The target is a FeoA family protein from Eubacteriales.

Target sequence: MLILKTLTDIPVKNTATVEDLLFNGNLRERMLALGVTRGASIKVVRKGPKGNLTIYNIRGTKIALRSEESNLIIVSDN

Starting nanobody, numbered sequentially along the chain: EVQLVESGGGVVQPGGSLRLSCVASRIDFSTSWMAWYRQTPGNQRDWLATIKDTGSTYYADSVKGRFTVSRDNAKNTVYLQMNSLRPEDTALYYCRDLYVDYWGQGTLVTVSS

Predicted complex (target, then binder):
């Protein structure tokens, strides 16, 4: 059963699958280029030192996203 | 089958306001996430706003501060309040159920002087 969450809802050390992106224009293109694509697996690695950044592993690459960005990435877990 | 019916579109002058409605049937509306999109000819649909089942809302930067999404679970209805309308807001407006990935037929908004 599919249950939607935002990426910000996924606990540290857990993994989620991208279902949709709530981005338009250039920001959408940038997320796609980073590998945030439908079906991609994202692991939550840790929260960054500033508290509003979280480190994710996407396709073997670590990227930092702000909560404003992570809230717009729709994911599922099993 | 799922039905989403948008209404409330029309012609309005720049600076004006409109309230769009989307009535849903044959879905578990109270647990669903609802979104508004818009589309101009020759372009992909742009995401505008989402409201989660919890009432949490998210907006595209282009409409933040001008548009407000809300829901009334008793009426199976999601609303889009559009204020300070501009000519570039002219589009066909769709509601979407994000759980079942279903779209309405759209309601046309025209902003012109």
């Amino acid at each position: 059963m599919l249950i939607l969450k935002t990426l910000t809802d996924i606990p540290v050390k857990n993994t989620a699958t991208v279902e949709d992106l709530l981005f338009n224009g250039n920001l959408r293109e940038r997320m796609l280029a980073l590998g945030v694509t439908r079906g991609a697996s994202i692991k939550v690695v840790r929260k960054g030192p500033k508290g509003n950044l979280t480190i994710y592993n996407i396709r073997g690459t670590k990227i930092a996203l702000r909560s404003e960005e992570s809230n717009l990435i729709i994911v599922s877990d099993n | 089958e799922v039905q989403l019916v948008e209404s409330g579109g029309g012609v309005v002058q720049p600076g004006g306001s409109l309230r769009l409605s989307c009535v849903a049937s044959r879905i578990d509306f109270s647990t669903s996430w609802m979104a508004w999109y818009r589309q101009t000819p020759g372009n992909q649909r742009d995401w505008l706003a989402t409201i989660k089942d919890t009432g949490s809302t998210y907006y595209a930067d282009s409409v933040k501060g001008r548009f407000t999404v809300s829901r009334d679970n008793a009426k199976n209805t999601v609303y889009l309040q559009m204020n300070s309308l501009r000519p570039e807001d002219t589009a066909l407006y769709y509601c979407r159920d994000l759980y079942v990935d279903y779209w309405g037929q759209g309601t046309l908004v025209t902003v012109s002087s």

All structures and outcomes here are computed, so even the most believable effect on binding remains unmeasured.

## A ring at position 50

Thr50, in the binder's CDR2, rests against the target's Leu22. What does the much larger side chain of Thr50Tyr do?

The modelled interface improves, and this candidate becomes the template for further mutations. Tyr50 keeps Leu22, reaches target Ile74 and hydrogen-bonds to the backbone of target Asn71, although the binder's Tyr58 loses target Leu72. The ring probably covers hydrophobic surface that threonine is too short to reach.

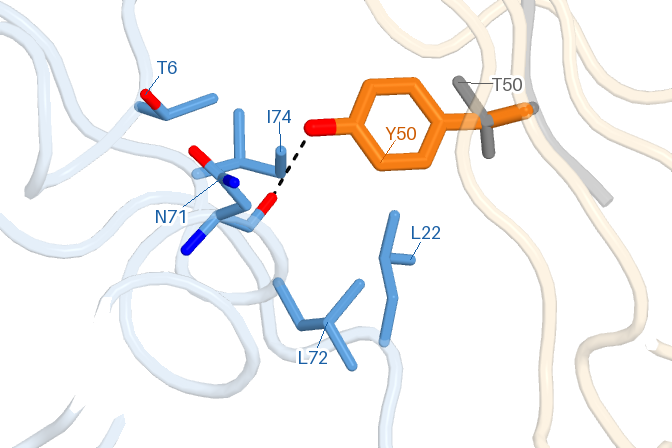
Thr50Tyr near Leu22, Asn71 and Ile74, with the old side chain gray, the new one orange and target residues blue. Dashes in these pictures mark polar contacts in a single prediction; the text goes by what most predictions agree on, which may be fewer bonds.

## Aspartate and tryptophan

Tyr50 now touches target Leu22, Ile74 and Asn71, while Tyr99 in CDR3 lies against target Ile3 and Leu4 and hydrogen-bonds to the Leu4 backbone. How does Tyr50Asp with Tyr99Trp fare?

It is far inferior by the score, with no reliable placement on the target. A carboxylate facing hydrophobic residues is a plausible cause, but the bulkier Trp99 may contribute.

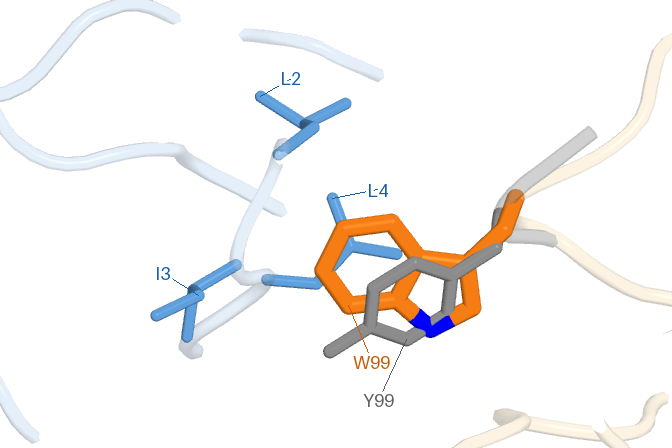
Tyr99Trp, overlaid on the earlier design's pose, beside target Leu2, Ile3 and Leu4.

## Tyrosine and glutamine in CDR3

The binder's Arg96 forms a salt bridge with target Asp20, close to the like charge of target Arg38, and its Leu98 touches target Leu22. What follows from Arg96Tyr and Leu98Gln?

The modelled interface deteriorates sharply. Tyr96 only grazes Asp20, while Gln98 hydrogen-bonds to it and lies against target Leu4 and Ile74. The new bond apparently cannot offset the lost charge pair, the polar amide among hydrophobic residues, or both.

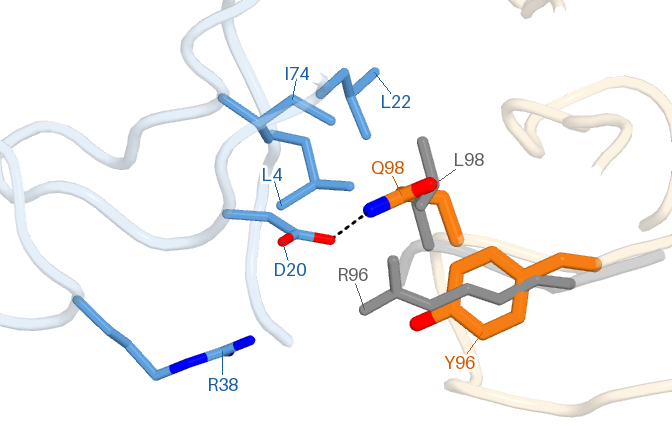
Arg96Tyr and Leu98Gln near target Asp20, Leu22 and Ile74.

## Glycine in CDR2

The binder's Lys52 makes a salt bridge with target Asp9. What happens when Lys52Gly removes the side chain?

This candidate is much inferior by the score. Gly52 makes no lasting contact, and the binder's Tyr50 slips off target Ile74. The charge pair probably anchors CDR2, though glycine may also loosen the loop.

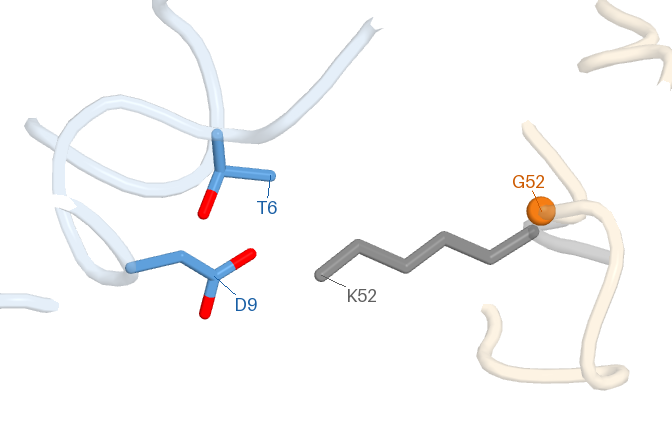
Lys52Gly beside target Thr6 and Asp9.

## Glutamine and phenylalanine in CDR3

With Arg96 still paired to target Asp20 and Leu98 against target Leu22, how does the binder respond to Arg96Gln and Leu98Phe?

The modelled interface deteriorates. Gln96 finds no stable partner, and Phe98 spreads over target Leu4, Leu22 and Ile74, while the binder's Tyr50 loses Ile74. The two rings may compete for one surface, an effect that cannot be separated from the missing salt bridge.

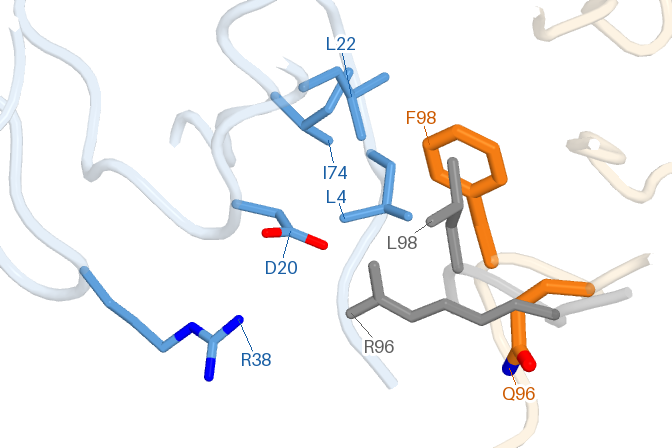
Arg96Gln and Leu98Phe near target Leu4, Asp20, Leu22 and Ile74.

## Serine at 58, tryptophan at 98

In CDR2, Tyr58 leans on target Asn71, and in CDR3, Leu98 meets target Leu22. What comes of shrinking one and enlarging the other with Tyr58Ser and Leu98Trp?

By the score, the pair is far inferior to the template. The complex is too uncertain to assign contacts. Serine may give up useful packing, or tryptophan may be too large for its site.

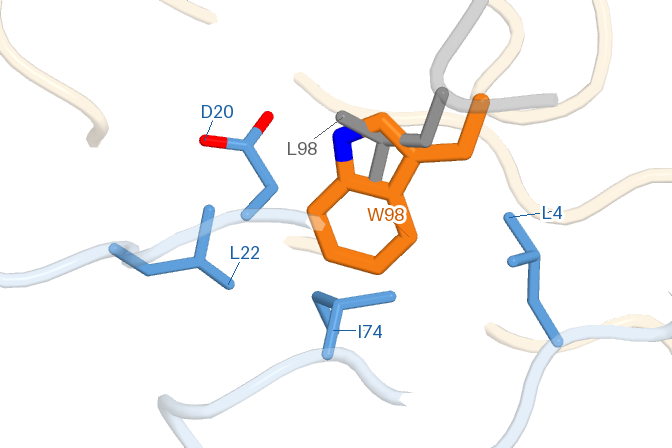
Leu98Trp beside target Leu4, Asp20, Leu22 and Ile74.

## Aspartate in CDR1, methionine in CDR3

The binder's Trp33 covers target Leu4, Lys5, Thr6 and Ile74, and its Arg96 pairs with target Asp20. What is the effect of Trp33Asp with Arg96Met?

The modelled interface deteriorates severely, and no dependable binding arrangement emerges. Aspartate likely cannot replace a broad ring against Leu4 and Ile74, and neutral methionine cannot form the salt bridge. Their separate costs are unknown.

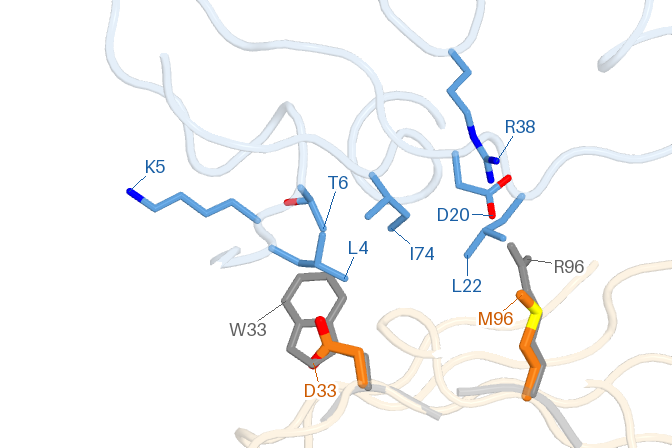
Trp33Asp and Arg96Met, overlaid on the earlier design's pose, near target Leu4, Thr6, Asp20 and Ile74.

## Tyrosine and aspartate in CDR3

Arg96Tyr and Leu98Asp replace the binder's partners for target Asp20 and Leu22, respectively. Where does that leave the design?

It is greatly inferior by the score and has no trustworthy position on the target. Swapping a positive charge for a nearby negative one could repel Asp20, and aspartate is a poor match for Leu22.

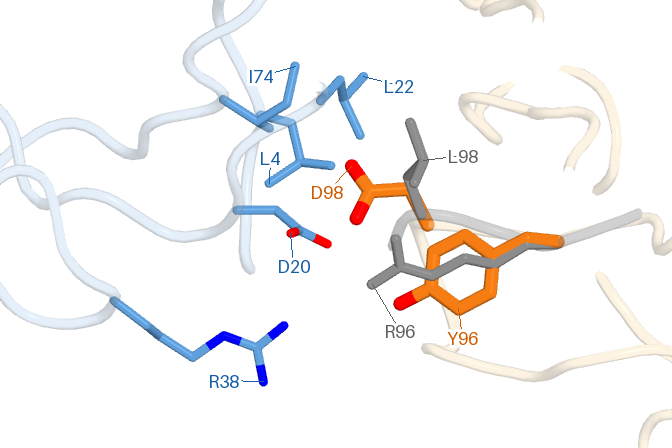
Arg96Tyr and Leu98Asp, overlaid on the earlier design's pose, near target Asp20, Leu22 and Arg38.

## A pair of tyrosines

Trp33 spans target Leu4, Lys5, Thr6 and Ile74, while Leu98 sits on target Leu22. How does the binder do with Trp33Tyr and Leu98Tyr?

A steep deterioration of the modelled interface follows. The docking is too uncertain for contacts to explain it. Crowding at position 98 is one possibility, and a hydroxyl placed against hydrophobic surface is another.

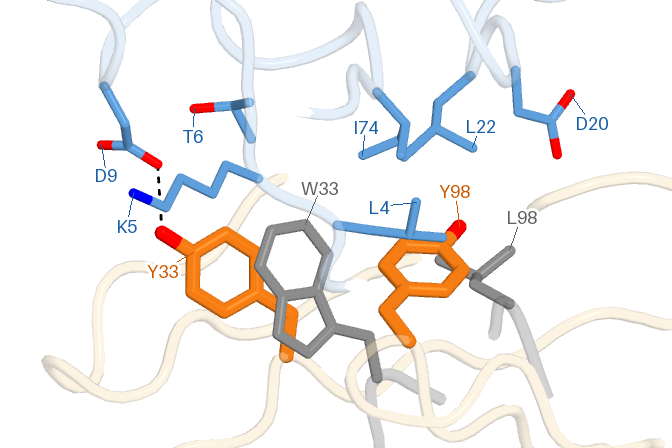
Trp33Tyr and Leu98Tyr near target Leu4, Thr6, Leu22 and Ile74.

## Arginine at 52

Lys52 is the binder's salt-bridge partner for target Asp9. Does Lys52Arg make a difference?

The candidate is about level by the score, so the template keeps lysine. Arg52 forms the same bridge. Together with the glycine result, this suggests that a positive charge able to reach Asp9 matters more than its exact shape.

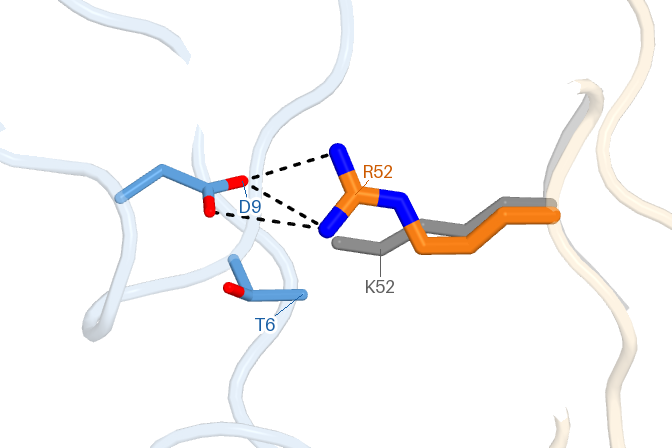
Lys52Arg beside target Thr6 and Asp9.

## Phenylalanine at 99

The binder's Tyr99 touches target Ile3 and Leu4 and hydrogen-bonds to the Leu4 backbone. What does removing its hydroxyl with Tyr99Phe do?

The result is inferior by the score. Phe99 retains only the packing against Leu4, and the binder's Tyr50 loses target Ile74. In this template the hydroxyl probably helps seat the ring, with nothing in phenylalanine to compensate.

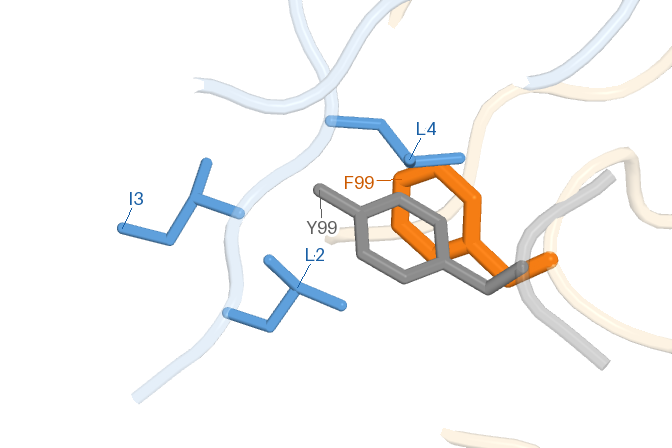
Tyr99Phe beside target Leu2, Ile3 and Leu4.

## Arginine at 31, phenylalanine at 50

Thr31 in CDR1 has no regular contact with the target, whereas Tyr50 touches target Leu22 and Ile74 and hydrogen-bonds to the Asn71 backbone. What do Thr31Arg and Tyr50Phe bring?

The modelled interface improves, and both mutations enter the template. Phe50 keeps the hydrophobic contacts without the hydrogen bond, and the binder's Tyr58 regains target Leu72. The ring therefore seems to be what counts at 50. Arg31 makes no lasting contact either, but an indirect contribution cannot be excluded.

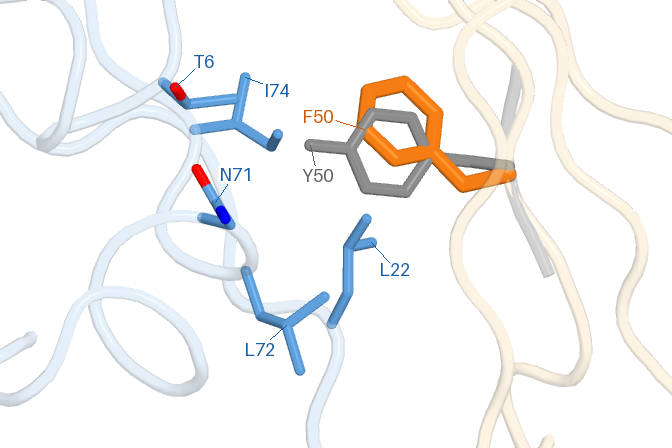
Tyr50Phe near target Leu22, Asn71, Leu72 and Ile74.

## Tryptophan at 58, histidine at 96

Tyr58 now lies against target Asn71 and Leu72, and Arg96 still bridges to target Asp20. How does Tyr58Trp with Arg96His compare?

The modelled interface is essentially as good as before, and the template stays. Trp58 keeps both contacts, His96 has no consistent partner, and the binder's Leu98 gains target Ile74. The Asp20 salt bridge thus appears dispensable here, perhaps because extra packing offsets its loss.

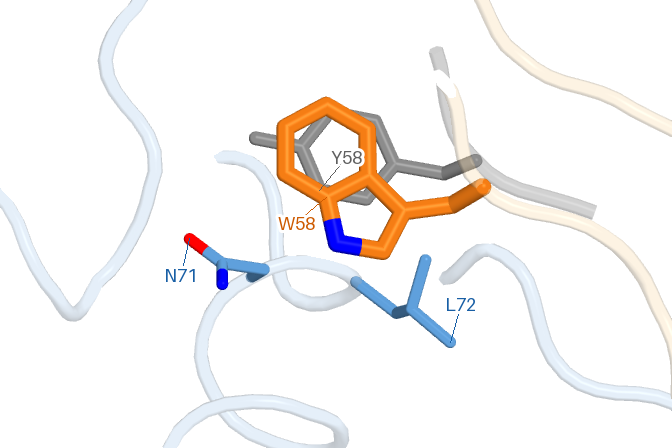
Tyr58Trp beside target Asn71 and Leu72.

## Proline at 96

Arg96 sits at the base of CDR3, attracted to target Asp20 but near target Arg38. What does Arg96Pro do on its own?

It is far inferior by the score, and Pro96 holds no contact with the target. Since the histidine candidate loses the same salt bridge without an overall penalty, proline's rigid backbone may do additional harm by distorting the loop.

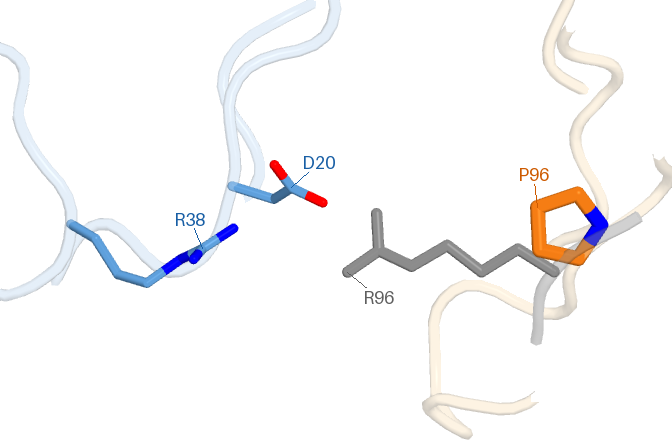
Arg96Pro near target Asp20 and Arg38.

## Glutamine at 58, histidine at 99

The binder's Tyr58 covers target Asn71 and Leu72, and its Tyr99 holds target Ile3 and Leu4, with a hydrogen bond to the latter's backbone. What happens under Tyr58Gln and Tyr99His?

The modelled interface deteriorates. Gln58 keeps only Leu72 and His99 only the packing on Leu4, although the binder's Arg31 picks up target Met1. Both replacements are smaller and more polar, so reduced packing at either site could be responsible.

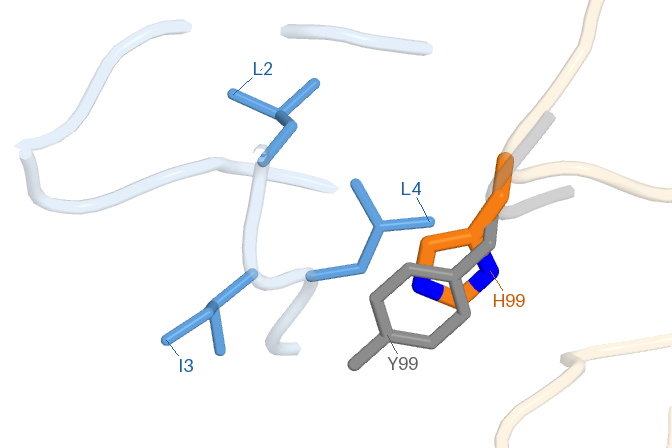
Tyr99His beside target Leu2, Ile3 and Leu4.

## Phenylalanine at 33, arginine at 99

Trp33 rests on target Leu4, Lys5, Thr6 and Ile74, and Tyr99 on target Ile3 and Leu4, hydrogen bond included. What is the outcome of Trp33Phe with Tyr99Arg?

This candidate is superior by the score and becomes the template. Phe33 gives up only Thr6, and Arg99 simply packs against Leu4. Elsewhere in the binder, Phe50 gains Thr6 and Leu98 settles against target Leu22 and Ile74. The smaller ring may let its neighbors fit more closely, but neither mutation can be credited alone.

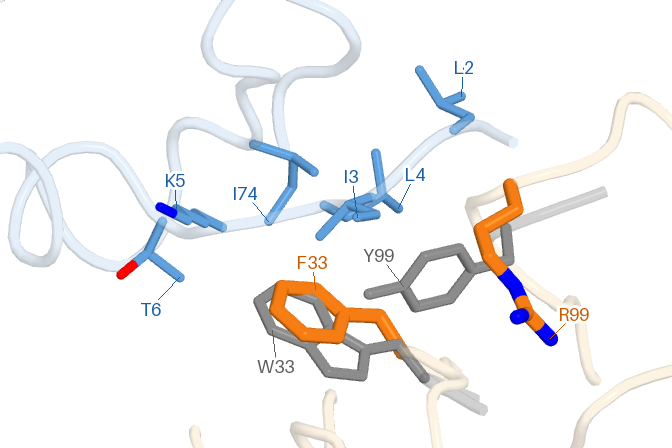
Trp33Phe and Tyr99Arg near target Leu4, Lys5, Thr6 and Ile74.

## Leucine at 33, serine at 99

Phe33 touches target Leu4, Lys5 and Ile74, and Arg99 also lies against Leu4. How do the smaller side chains of Phe33Leu and Arg99Ser perform?

The modelled interface deteriorates heavily. Leu33 no longer reaches Ile74, and Ser99 only brushes target Leu2 and Leu4. The binder's Tyr58 gains a hydrogen bond to target Asn71, which apparently does not make up for the thinner packing.

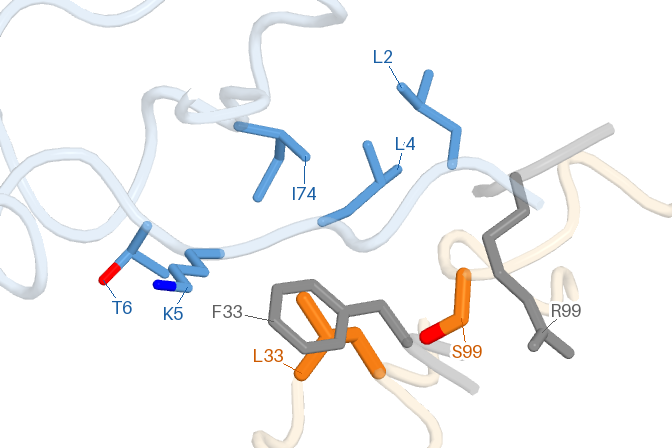
Phe33Leu and Arg99Ser near target Leu2, Leu4, Lys5 and Ile74.

## Tyrosine at 33, serine at 98

Phe33, on target Leu4 and Lys5, shares target Ile74 with Leu98, which also covers target Leu22. What changes with Phe33Tyr and Leu98Ser?

The score places this candidate as much inferior. Tyr33 keeps the ring's contacts and adds a hydrogen bond to the Leu4 backbone, while Ser98 merely skims target Leu4, Asp20 and Ile74. Losing leucine's hydrophobic bulk is the likelier cause, though tyrosine at 33 is never tested alone.

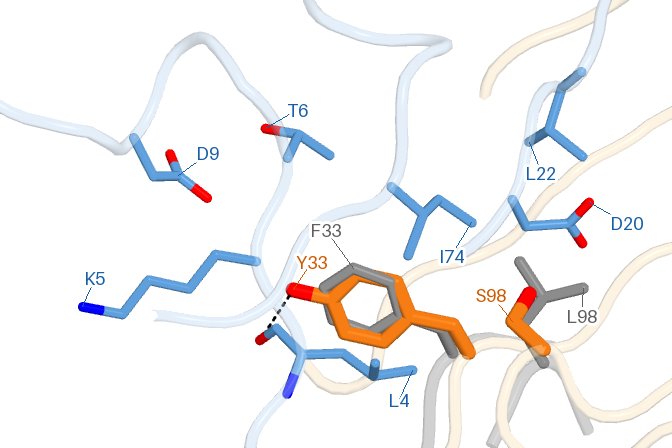
Phe33Tyr and Leu98Ser near target Leu4, Asp20, Leu22 and Ile74.

## Phenylalanine at 58, tyrosine at 98

The binder's Tyr58 meets target Asn71 and Leu72, and its Leu98 meets target Leu22 and Ile74. What results from Tyr58Phe and Leu98Tyr?

The modelled interface deteriorates greatly. Both new residues keep the old contacts, and Tyr98 adds target Asp20, so the contacts offer little explanation. Tyrosine may fit awkwardly at 98, or the hydroxyl at 58 may matter.

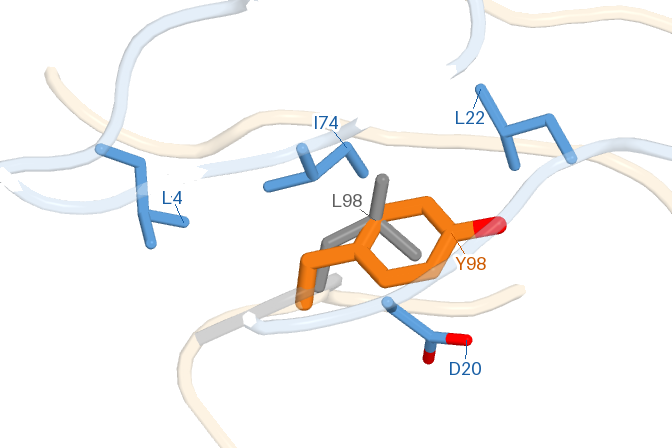
Leu98Tyr beside target Leu4, Asp20, Leu22 and Ile74.

## What the target favors

The best design is the template carrying Thr31Arg, Trp33Phe, Thr50Phe and Tyr99Arg. It is far superior to the starting nanobody by the score, and its interface is predicted with confidence.

Its sequence: EVQLVESGGGVVQPGGSLRLSCVASRIDFSRSFMAWYRQTPGNQRDWLAFIKDTGSTYYADSVKGRFTVSRDNAKNTVYLQMNSLRPEDTALYYCRDLRVDYWGQGTLVTVSS

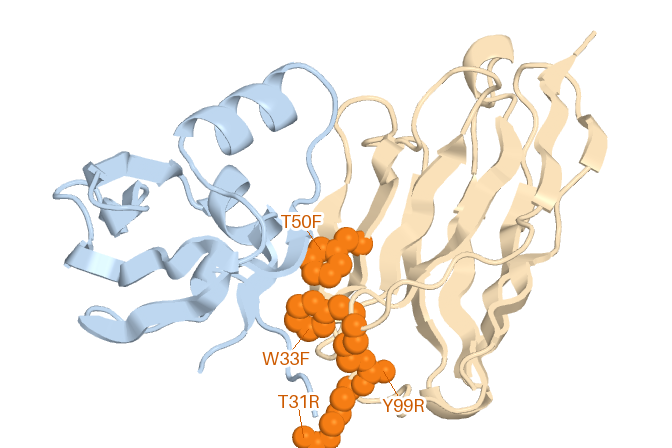
The whole final complex, with the target pale blue, the binder pale orange and side chains that differ from the start as orange spheres.

The predictions favor close hydrophobic packing over target Leu4, Leu22, Leu72 and Ile74. The binder supplies it through phenylalanines at 33 and 50, leucine at 98 and an aromatic ring at 58. Framework Trp47, never varied, also covers Leu22 and Leu72 and makes a backbone hydrogen bond with target Asn24. At binder position 99, tyrosine or, alongside Phe33, arginine suits Leu4.

They also favor positive partners for the target's aspartates. Lysine or arginine at binder position 52 pairs with Asp9, and in the best design Lys52 also hydrogen-bonds to target Thr6. Arg96 pairs with Asp20, although histidine is tolerated together with Trp58.

The changes to avoid are glycine at 52, proline at 96 and, less certainly, small or acidic side chains at 33, 50 and 98. Every candidate that replaces Leu98, whether with a polar residue or a ring, is inferior by the score, though each carries a second mutation. Against this target, the predictions do not favor trading well-fitted packing for an extra hydrogen bond.